# Designing a minibinder against RecX

The binder covers a surface of the recombination regulator RecX from Peptostreptococcaceae where a set of strands lies next to helices. The strands offer aromatic side chains and backbone groups, while the helices mix aliphatic and charged residues.

Target sequence: MGIITKIEQQKRNDDRVNIYVDDKFFIAIFKELVYTFNLKKGNEINEEELKPILDDEMYIKAKNKALNILSHADQSEKKIKRKTIIRI

Starting binder, 87 residues: SDSKLLEALEKNLSPDEKRKVLEVLESFNLSDDVKKEVSELIKNAEEIKKMSDEELESLRSKLFKKFPNEDVSALNQIIFIIIYSSR

The predicted pose of the binder on its target:
Amino acid sequence: MGIITKIEQQKRNDDRVNIYVDDKFFIAIFKELVYTFNLKKGNEINEEELKPILDDEMYIKAKNKALNILSHADQSEKKIKRKTIIRI
Amino acid sequence: SDSKLLEALEKNLSPDEKRKVLEVLESFNLSDDVKKEVSELIKNAEEIKKMSDEELESLRSKLFKKFPNEDVSALNQIIFIIIYSSR
Repeated sequence: MGIITKIEQQKRNDDRVNIYVDDKFFIAIFKELVYTFNLKKGNEINEEELKPILDDEMYIKAKNKALNILSHADQSEKKIKRKTIIRI
Repeated sequence: SDSKLLEALEKNLSPDEKRKVLEVLESFNLSDDVKKEVSELIKNAEEIKKMSDEELESLRSKLFKKFPNEDVSALNQIIFIIIYSSR
């Protein structure tokens, strides 16, 4: 895949970082994953290493989306609606 | 529209690839413009699987210039799903 050339914190989201590979933006992930997977400038990143990182990113995003729905329901447990972009 | 995206998924991806792409789409709040780009990537999946590293870099550069970072992140994850299944 390539070499991590920059990891920078997002200005508007303290919990997220931008990962640059070969001097180009590649992905944005939660900052905690940088520590979990020990991502550093200069490290090579391959497809096999990327898979668990992206799996965890999607899990955290799904969890945060669910928590936000519960928060807007004002602690009501009668109907919690999951927002889904696409259903087949 | 979403029906055209679903059709592209069914026609061009394996069941495992489809499931993973749907997980990405559900985890992001993508605009219709980005969903249209996803459909194009999916329709070109066989070509993308055969791309060299240089061709893939060119594709990523075009997306980087066209879309904001969160949308590029989703698009690169979808490209990865397509490529990883072939490698």

The binder's helices 4 and 5 face the strands, and its helices 2 and 5 meet the target's helices. Every structure and change in binding here is computed from predicted interfaces, and none is measured. Swaps always concern binder residues, and each trial is built on and compared with the current lead, initially the starting design.

## Trial 1: Glu23 to Lys, Asn69 to Pro, Ser85 to Phe

For these swaps, the model expects binding to fall. No reliable pose emerges. In the lead, Asn69 rests against target Phe25, Glu23 grazes target Met58, and Ser85 has no steady partner. Proline lacks a backbone NH and may disturb helix 5, though its effect is not isolated.

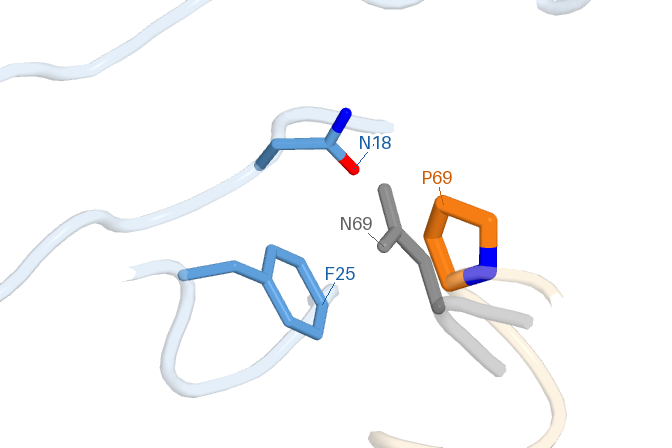
Asn69 to Pro near target Asn18 and Phe25, with the old side chain gray, the new one orange and target residues blue. Dashes in these pictures mark polar contacts in a single prediction; the text counts only contacts that most of the models share.

## Trial 2: Glu26 to Ala, Asn69 to Pro, Ser73 to Thr

If the binder takes on these swaps, its engagement will likely be impaired. Its placement is again uncertain. The lead's Glu26 makes a backbone hydrogen bond to target Lys65, and Ser73 sits against target Ile27 and Ala28. Proline is common to both trials, making it a suspect.

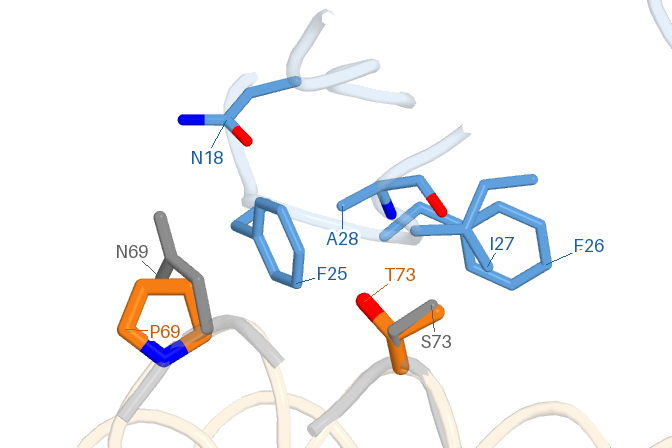
Ser73 to Thr and Asn69 to Pro, overlaid on the earlier pose near target Phe25, Ile27 and Ala28.

## Trial 3: Phe64 to Asn, Ser73 to Thr

In this variant, predicted recognition of the target is far better. On helix 4, Phe64 lay against target Phe25, whereas Asn64 hydrogen-bonds to that residue's backbone. Thr73 keeps serine's packing and its hydrogen bond to the target's Ala28 backbone, while adding a methyl group.

Small polar side chains plausibly suit a strand's available backbone groups, but neither swap can claim the gain alone. It comes although Ser61 stops packing against target Lys24 and Glu70 loses its salt bridge to target Lys61. Both swaps enter the current lead.

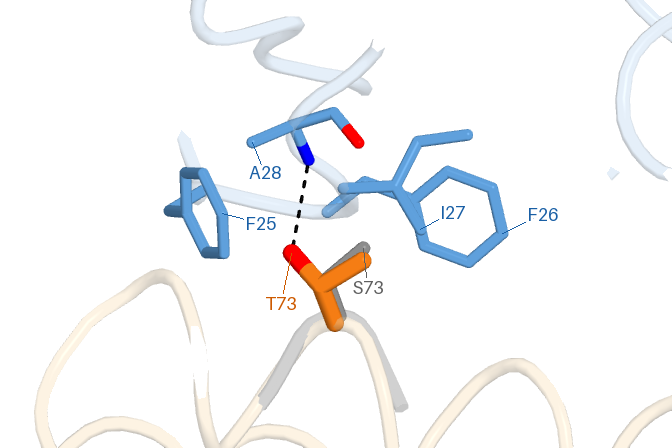
Ser73 to Thr beside target Phe25, Phe26, Ile27 and Ala28.

## Trial 4: Thr73 to Leu, Phe80 to His, Arg87 to Asn

The modelled interface after these swaps is much less stable. No dependable pose is found. Leucine lacks Thr73's hydroxyl, and asparagine cannot replace Arg87's salt bridge to target Glu47. Histidine is more polar than Phe80, which lies across target Glu47, Leu50, Lys51 and Leu54.

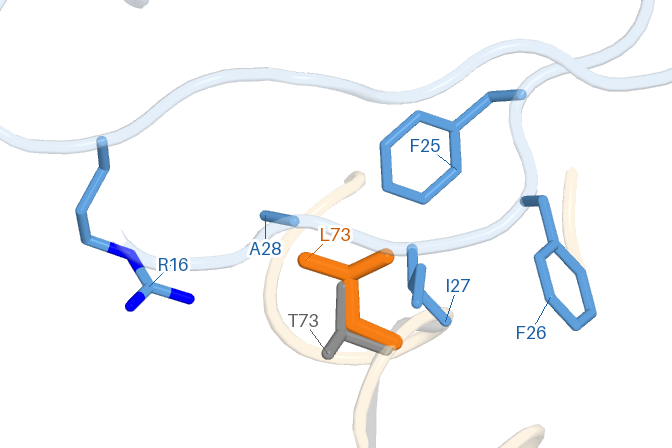
Thr73 to Leu, overlaid on the earlier pose near target Ile27 and Ala28.

## Trial 5: Glu26 to Met, Ile83 to Ser, Arg87 to Lys

For this variant, we'd expect binding to be much weaker than the current lead's. The complex is left unresolved, and the old contacts explain little. Glu26 bonds through backbone, Ile83 only brushes target Glu47, and lysine retains Arg87's charge.

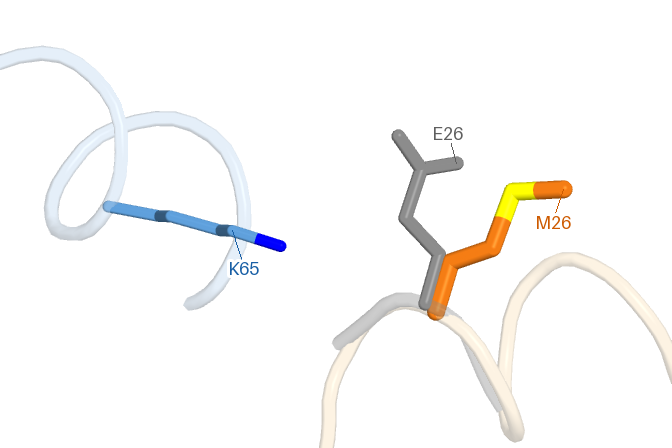
Glu26 to Met, overlaid on the earlier pose near target Lys65.

## Trial 6: Asn69 to Thr, Thr73 to Ser, Phe80 to Ile

Here the model expects binding to fall sharply. The binder docks differently: Thr69 meets target Met58, Ser73 skims target Ala62, and Ile80 lies against target Tyr59, Lys63 and Ala66. All have left their former partners, so new contacts need not mean a better fit.

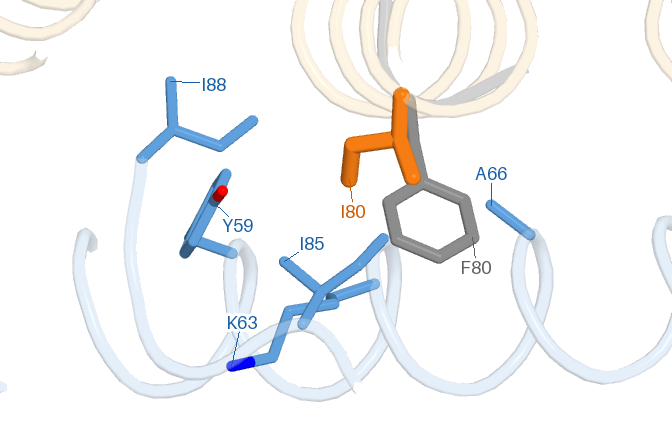
Phe80 to Ile near target Tyr59, Lys63 and Ala66, with the old binder overlaid on the new pose.

## Trial 7: Phe28 to Tyr, Ser61 to Arg, Asn76 to Lys

With these swaps, engagement will likely be badly impaired. The model cannot place the binder confidently. Ser61 hydrogen-bonded to target Lys24, which arginine might repel. Asn76's amide bonded to the target's Phe26 backbone, probably a poor job for long, flexible lysine. Tyrosine adds a hydroxyl where loop residue Phe28 touched target Lys61.

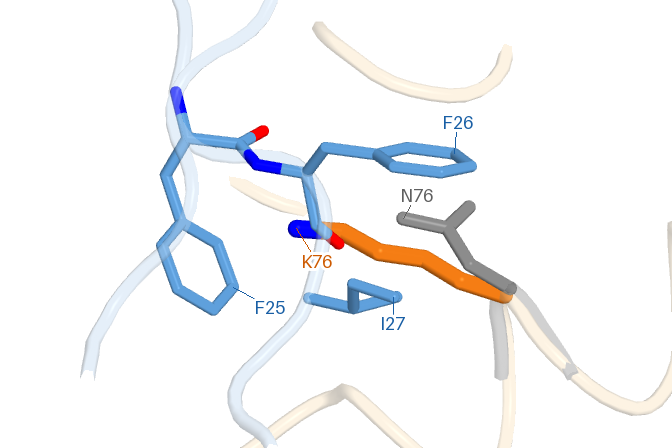
Asn76 to Lys, overlaid on the earlier pose near target Phe25, Phe26 and Ile27.

## Trial 8: Glu57 to Gln, Glu70 to Tyr, Gln77 to Met

Predicted recognition in this variant is far poorer. Binder Glu57's salt bridge to target Lys24 disappears, as do Glu70's links to target Arg16 and Gln10. The pose shifts, and position 77 leaves target Leu54 for Ala62 and Lys65. Removing the acids plausibly loosens the hold on the strands.

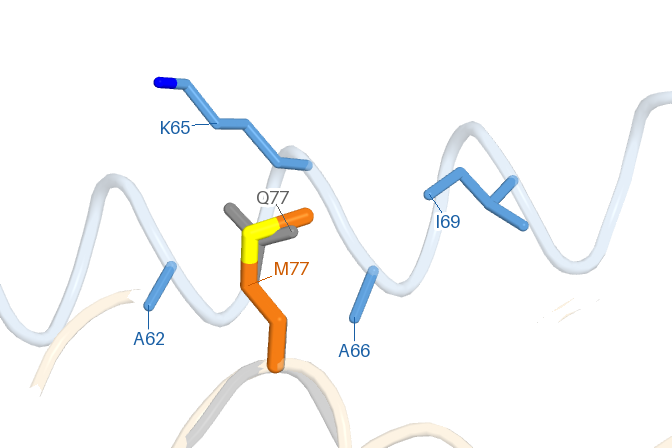
Gln77 to Met near target Ala62 and Lys65, with the old binder overlaid on the new pose.

## Trial 9: Ser27 to Asp, Glu70 to Trp, Phe80 to Tyr

After these swaps, the interface is predicted to be much less stable. No convincing pose remains. Aspartate adds charge where Ser27 met target Lys61, tryptophan cannot pair with target Arg16 as an acid does, and tyrosine brings a hydroxyl toward the target's leucines. Any could contribute.

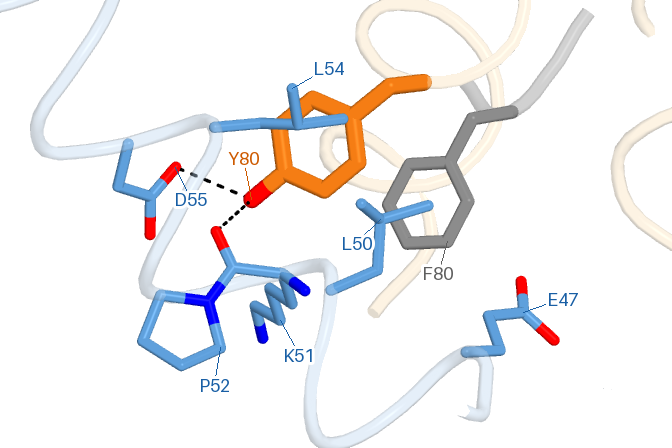
Phe80 to Tyr beside target Glu47, Leu50, Lys51 and Leu54.

## Trial 10: Phe28 to Met, Arg60 to Glu, Tyr84 to Leu

We'd expect this variant to bind far more weakly than the current lead. Its pose is undetermined. In the lead, Phe28 and Tyr84 lie against target Lys61 and Lys51 respectively, and Arg60 against target Phe26. Each pairs a ring with a long basic side chain, an arrangement these swaps remove.

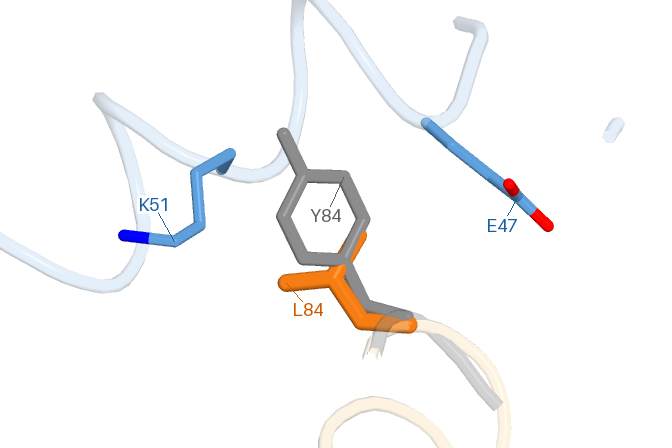
Tyr84 to Leu, overlaid on the earlier pose near target Glu47 and Lys51.

## Trial 11: Ser61 to Glu, Tyr84 to Asn

For this pair, the model expects binding to fall. Glu61 rests against target Lys24 in place of serine's hydrogen bond. Asn84 loses tyrosine's contact with target Lys51, and Arg87's salt bridge to target Glu47 also goes. The ring may help seat the end of helix 5.

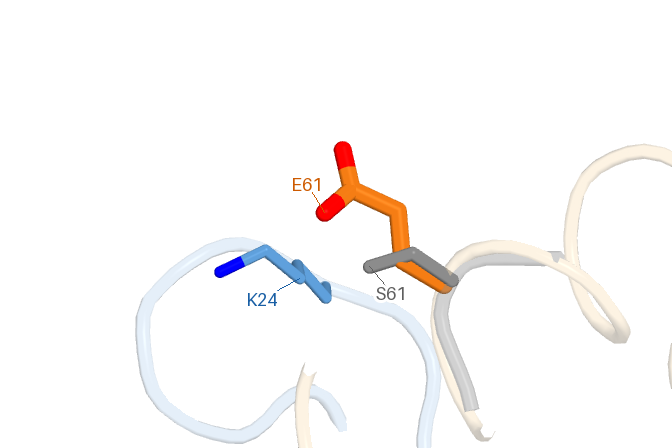
Ser61 to Glu beside target Lys24.

## Trial 12: Arg60 to Trp, Glu70 to Asp

If the binder adopts these swaps, engagement will likely suffer greatly. No trustworthy pose results. Aspartate keeps the charge but may fall short of target Gln10 and Arg16, while rigid tryptophan may fit target Phe26 less well than arginine.

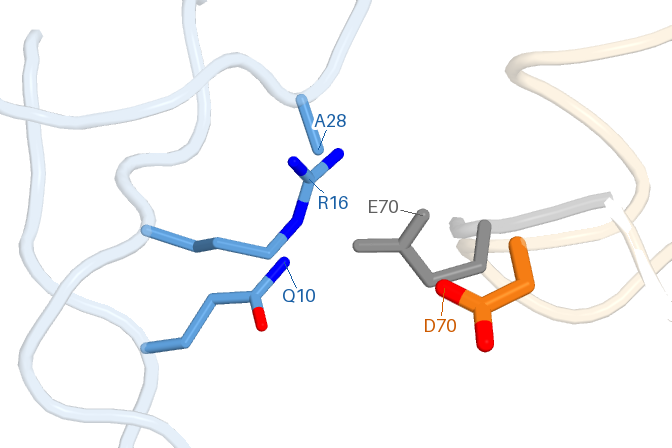
Glu70 to Asp, overlaid on the earlier pose near target Gln10, Arg16 and Ala28.

## Trial 13: Arg60 to Lys, Glu70 to Ser, Phe80 to Leu

In this variant, computed recognition is much poorer. The binder finds no settled position. Lysine lacks arginine's flat guanidinium for target Phe26, serine cannot form a salt bridge with target Arg16, and leucine offers less surface than Phe80.

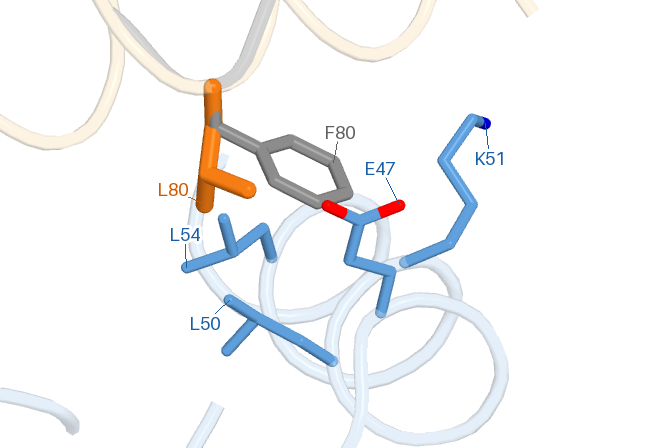
Phe80 to Leu, overlaid on the earlier pose near target Leu50 and Leu54.

## Trial 14: Phe28 to Met, Phe80 to Leu

The modelled interface is far less stable after this pair. Leu80 only grazes target Phe26, Glu47, Leu50 and Leu54, suggesting that it underfills phenylalanine's site. Met28 trades packing against target Lys61 for a backbone hydrogen bond to Lys65. Tyr84 gains contact with target Glu47, but Arg87 loses its salt bridge there.

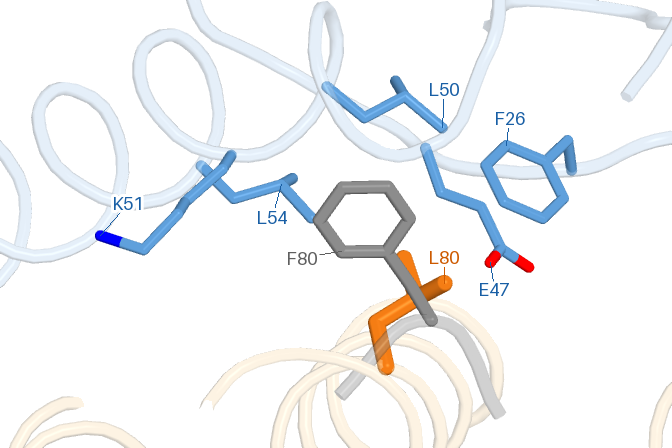
Phe80 to Leu beside target Phe26, Glu47, Leu50, Lys51 and Leu54.

## Trial 15: Glu26 to Ser, Phe28 to Met, Arg60 to Tyr

We'd expect binding here to be much weaker than the current lead's. No clear pose emerges. The swaps alter residues facing target Lys65, Lys61 and Phe26, so both the helical and strand contacts may be disturbed.

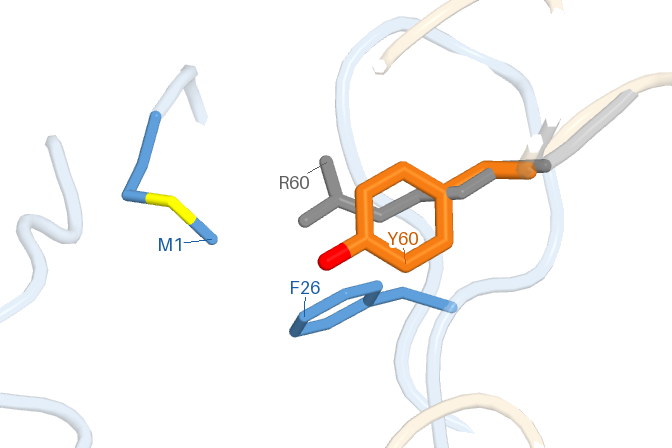
Arg60 to Tyr, overlaid on the earlier pose near target Met1 and Phe26.

## Trial 16: Glu26 to Ala, Arg60 to Ser, Asn69 to Pro

For these swaps, the model expects a steep fall in binding. The binder sits differently, with Ser60 against target Leu70 instead of Phe26, and neither Ala26 nor Pro69 has a steady partner. Losing the contacts with target Phe25 and Phe26 may release the strands.

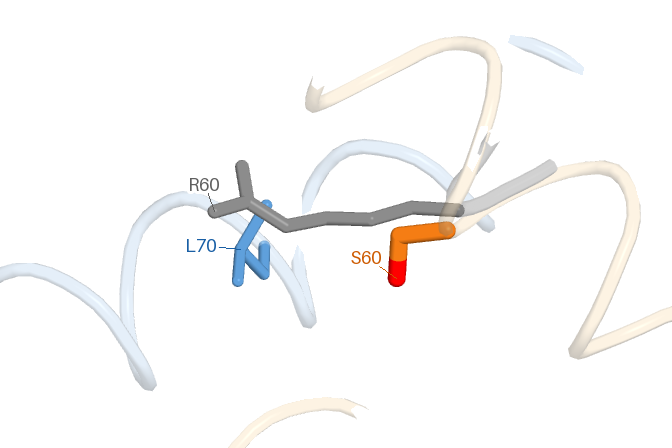
Arg60 to Ser near target Leu70, with the old binder overlaid on the new pose.

## Trial 17: Leu5 to Ile, Ser61 to Glu, Gln77 to Trp

With these swaps, engagement will likely be enhanced. Gln77 touched target Leu54, whereas Trp77 spreads across Ile27, Leu50, Ile53 and Leu54, a hydrophobic patch suited to a broad ring. Glu61 packs against target Lys24 and forms a salt bridge with it. Position 5 has no steady contact before or after. Glu23, Ile81 and Tyr84 gain contacts with target Met58, Leu54 and Glu47 respectively.

Tryptophan is a plausible contributor, but is not isolated. Glu61 also appeared in trial 11, which suggests that its value depends on the accompanying swaps. All three are carried forward.

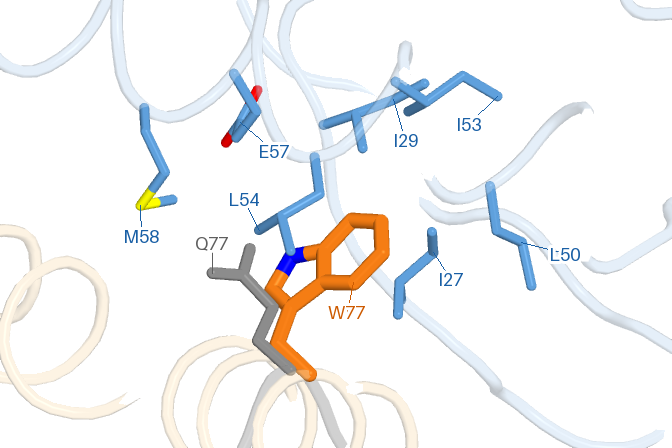
Gln77 to Trp beside target Ile27, Leu50, Ile53 and Leu54.

## The resulting design

The best design combines Leu5 to Ile, Ser61 to Glu, Phe64 to Asn, Ser73 to Thr and Gln77 to Trp. Its interface is confidently modelled, and its predicted binding is far better than the starting design's.

Final sequence: SDSKILEALEKNLSPDEKRKVLEVLESFNLSDDVKKEVSELIKNAEEIKKMSDEELESLREKLNKKFPNEDVTALNWIIFIIIYSSR

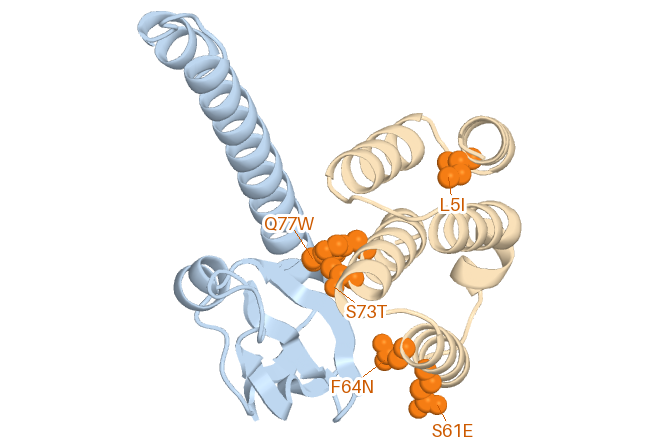
The whole final complex, with the target pale blue, the binder pale orange and side chains that differ from the start as orange spheres.

## What this target wants from a binder

Along the strands, the predictions favor compact polar residues: binder Asn64, Asn76 and Thr73 bond to the backbone of target Phe25, Phe26 and Ala28 respectively. Binder Arg60 and Asn69 lie against the phenylalanine side chains. Glutamates at binder positions 57 and 61 pair with target Lys24, and Glu70 reaches Arg16 and Gln10.

Against the helices, they favor aromatics: binder Trp77 and Phe80 over target Leu50 and Leu54, Tyr84 by Lys51, and Phe28 by Met58 and Lys61. Binder Arg87 completes the edge by pairing with target Glu47.

The predictions discourage proline at binder position 69 and replacing Phe28, Arg60, Glu70, Phe80 or Tyr84, even with similar residues. Because every trial combines swaps, these preferences are inferences about each position.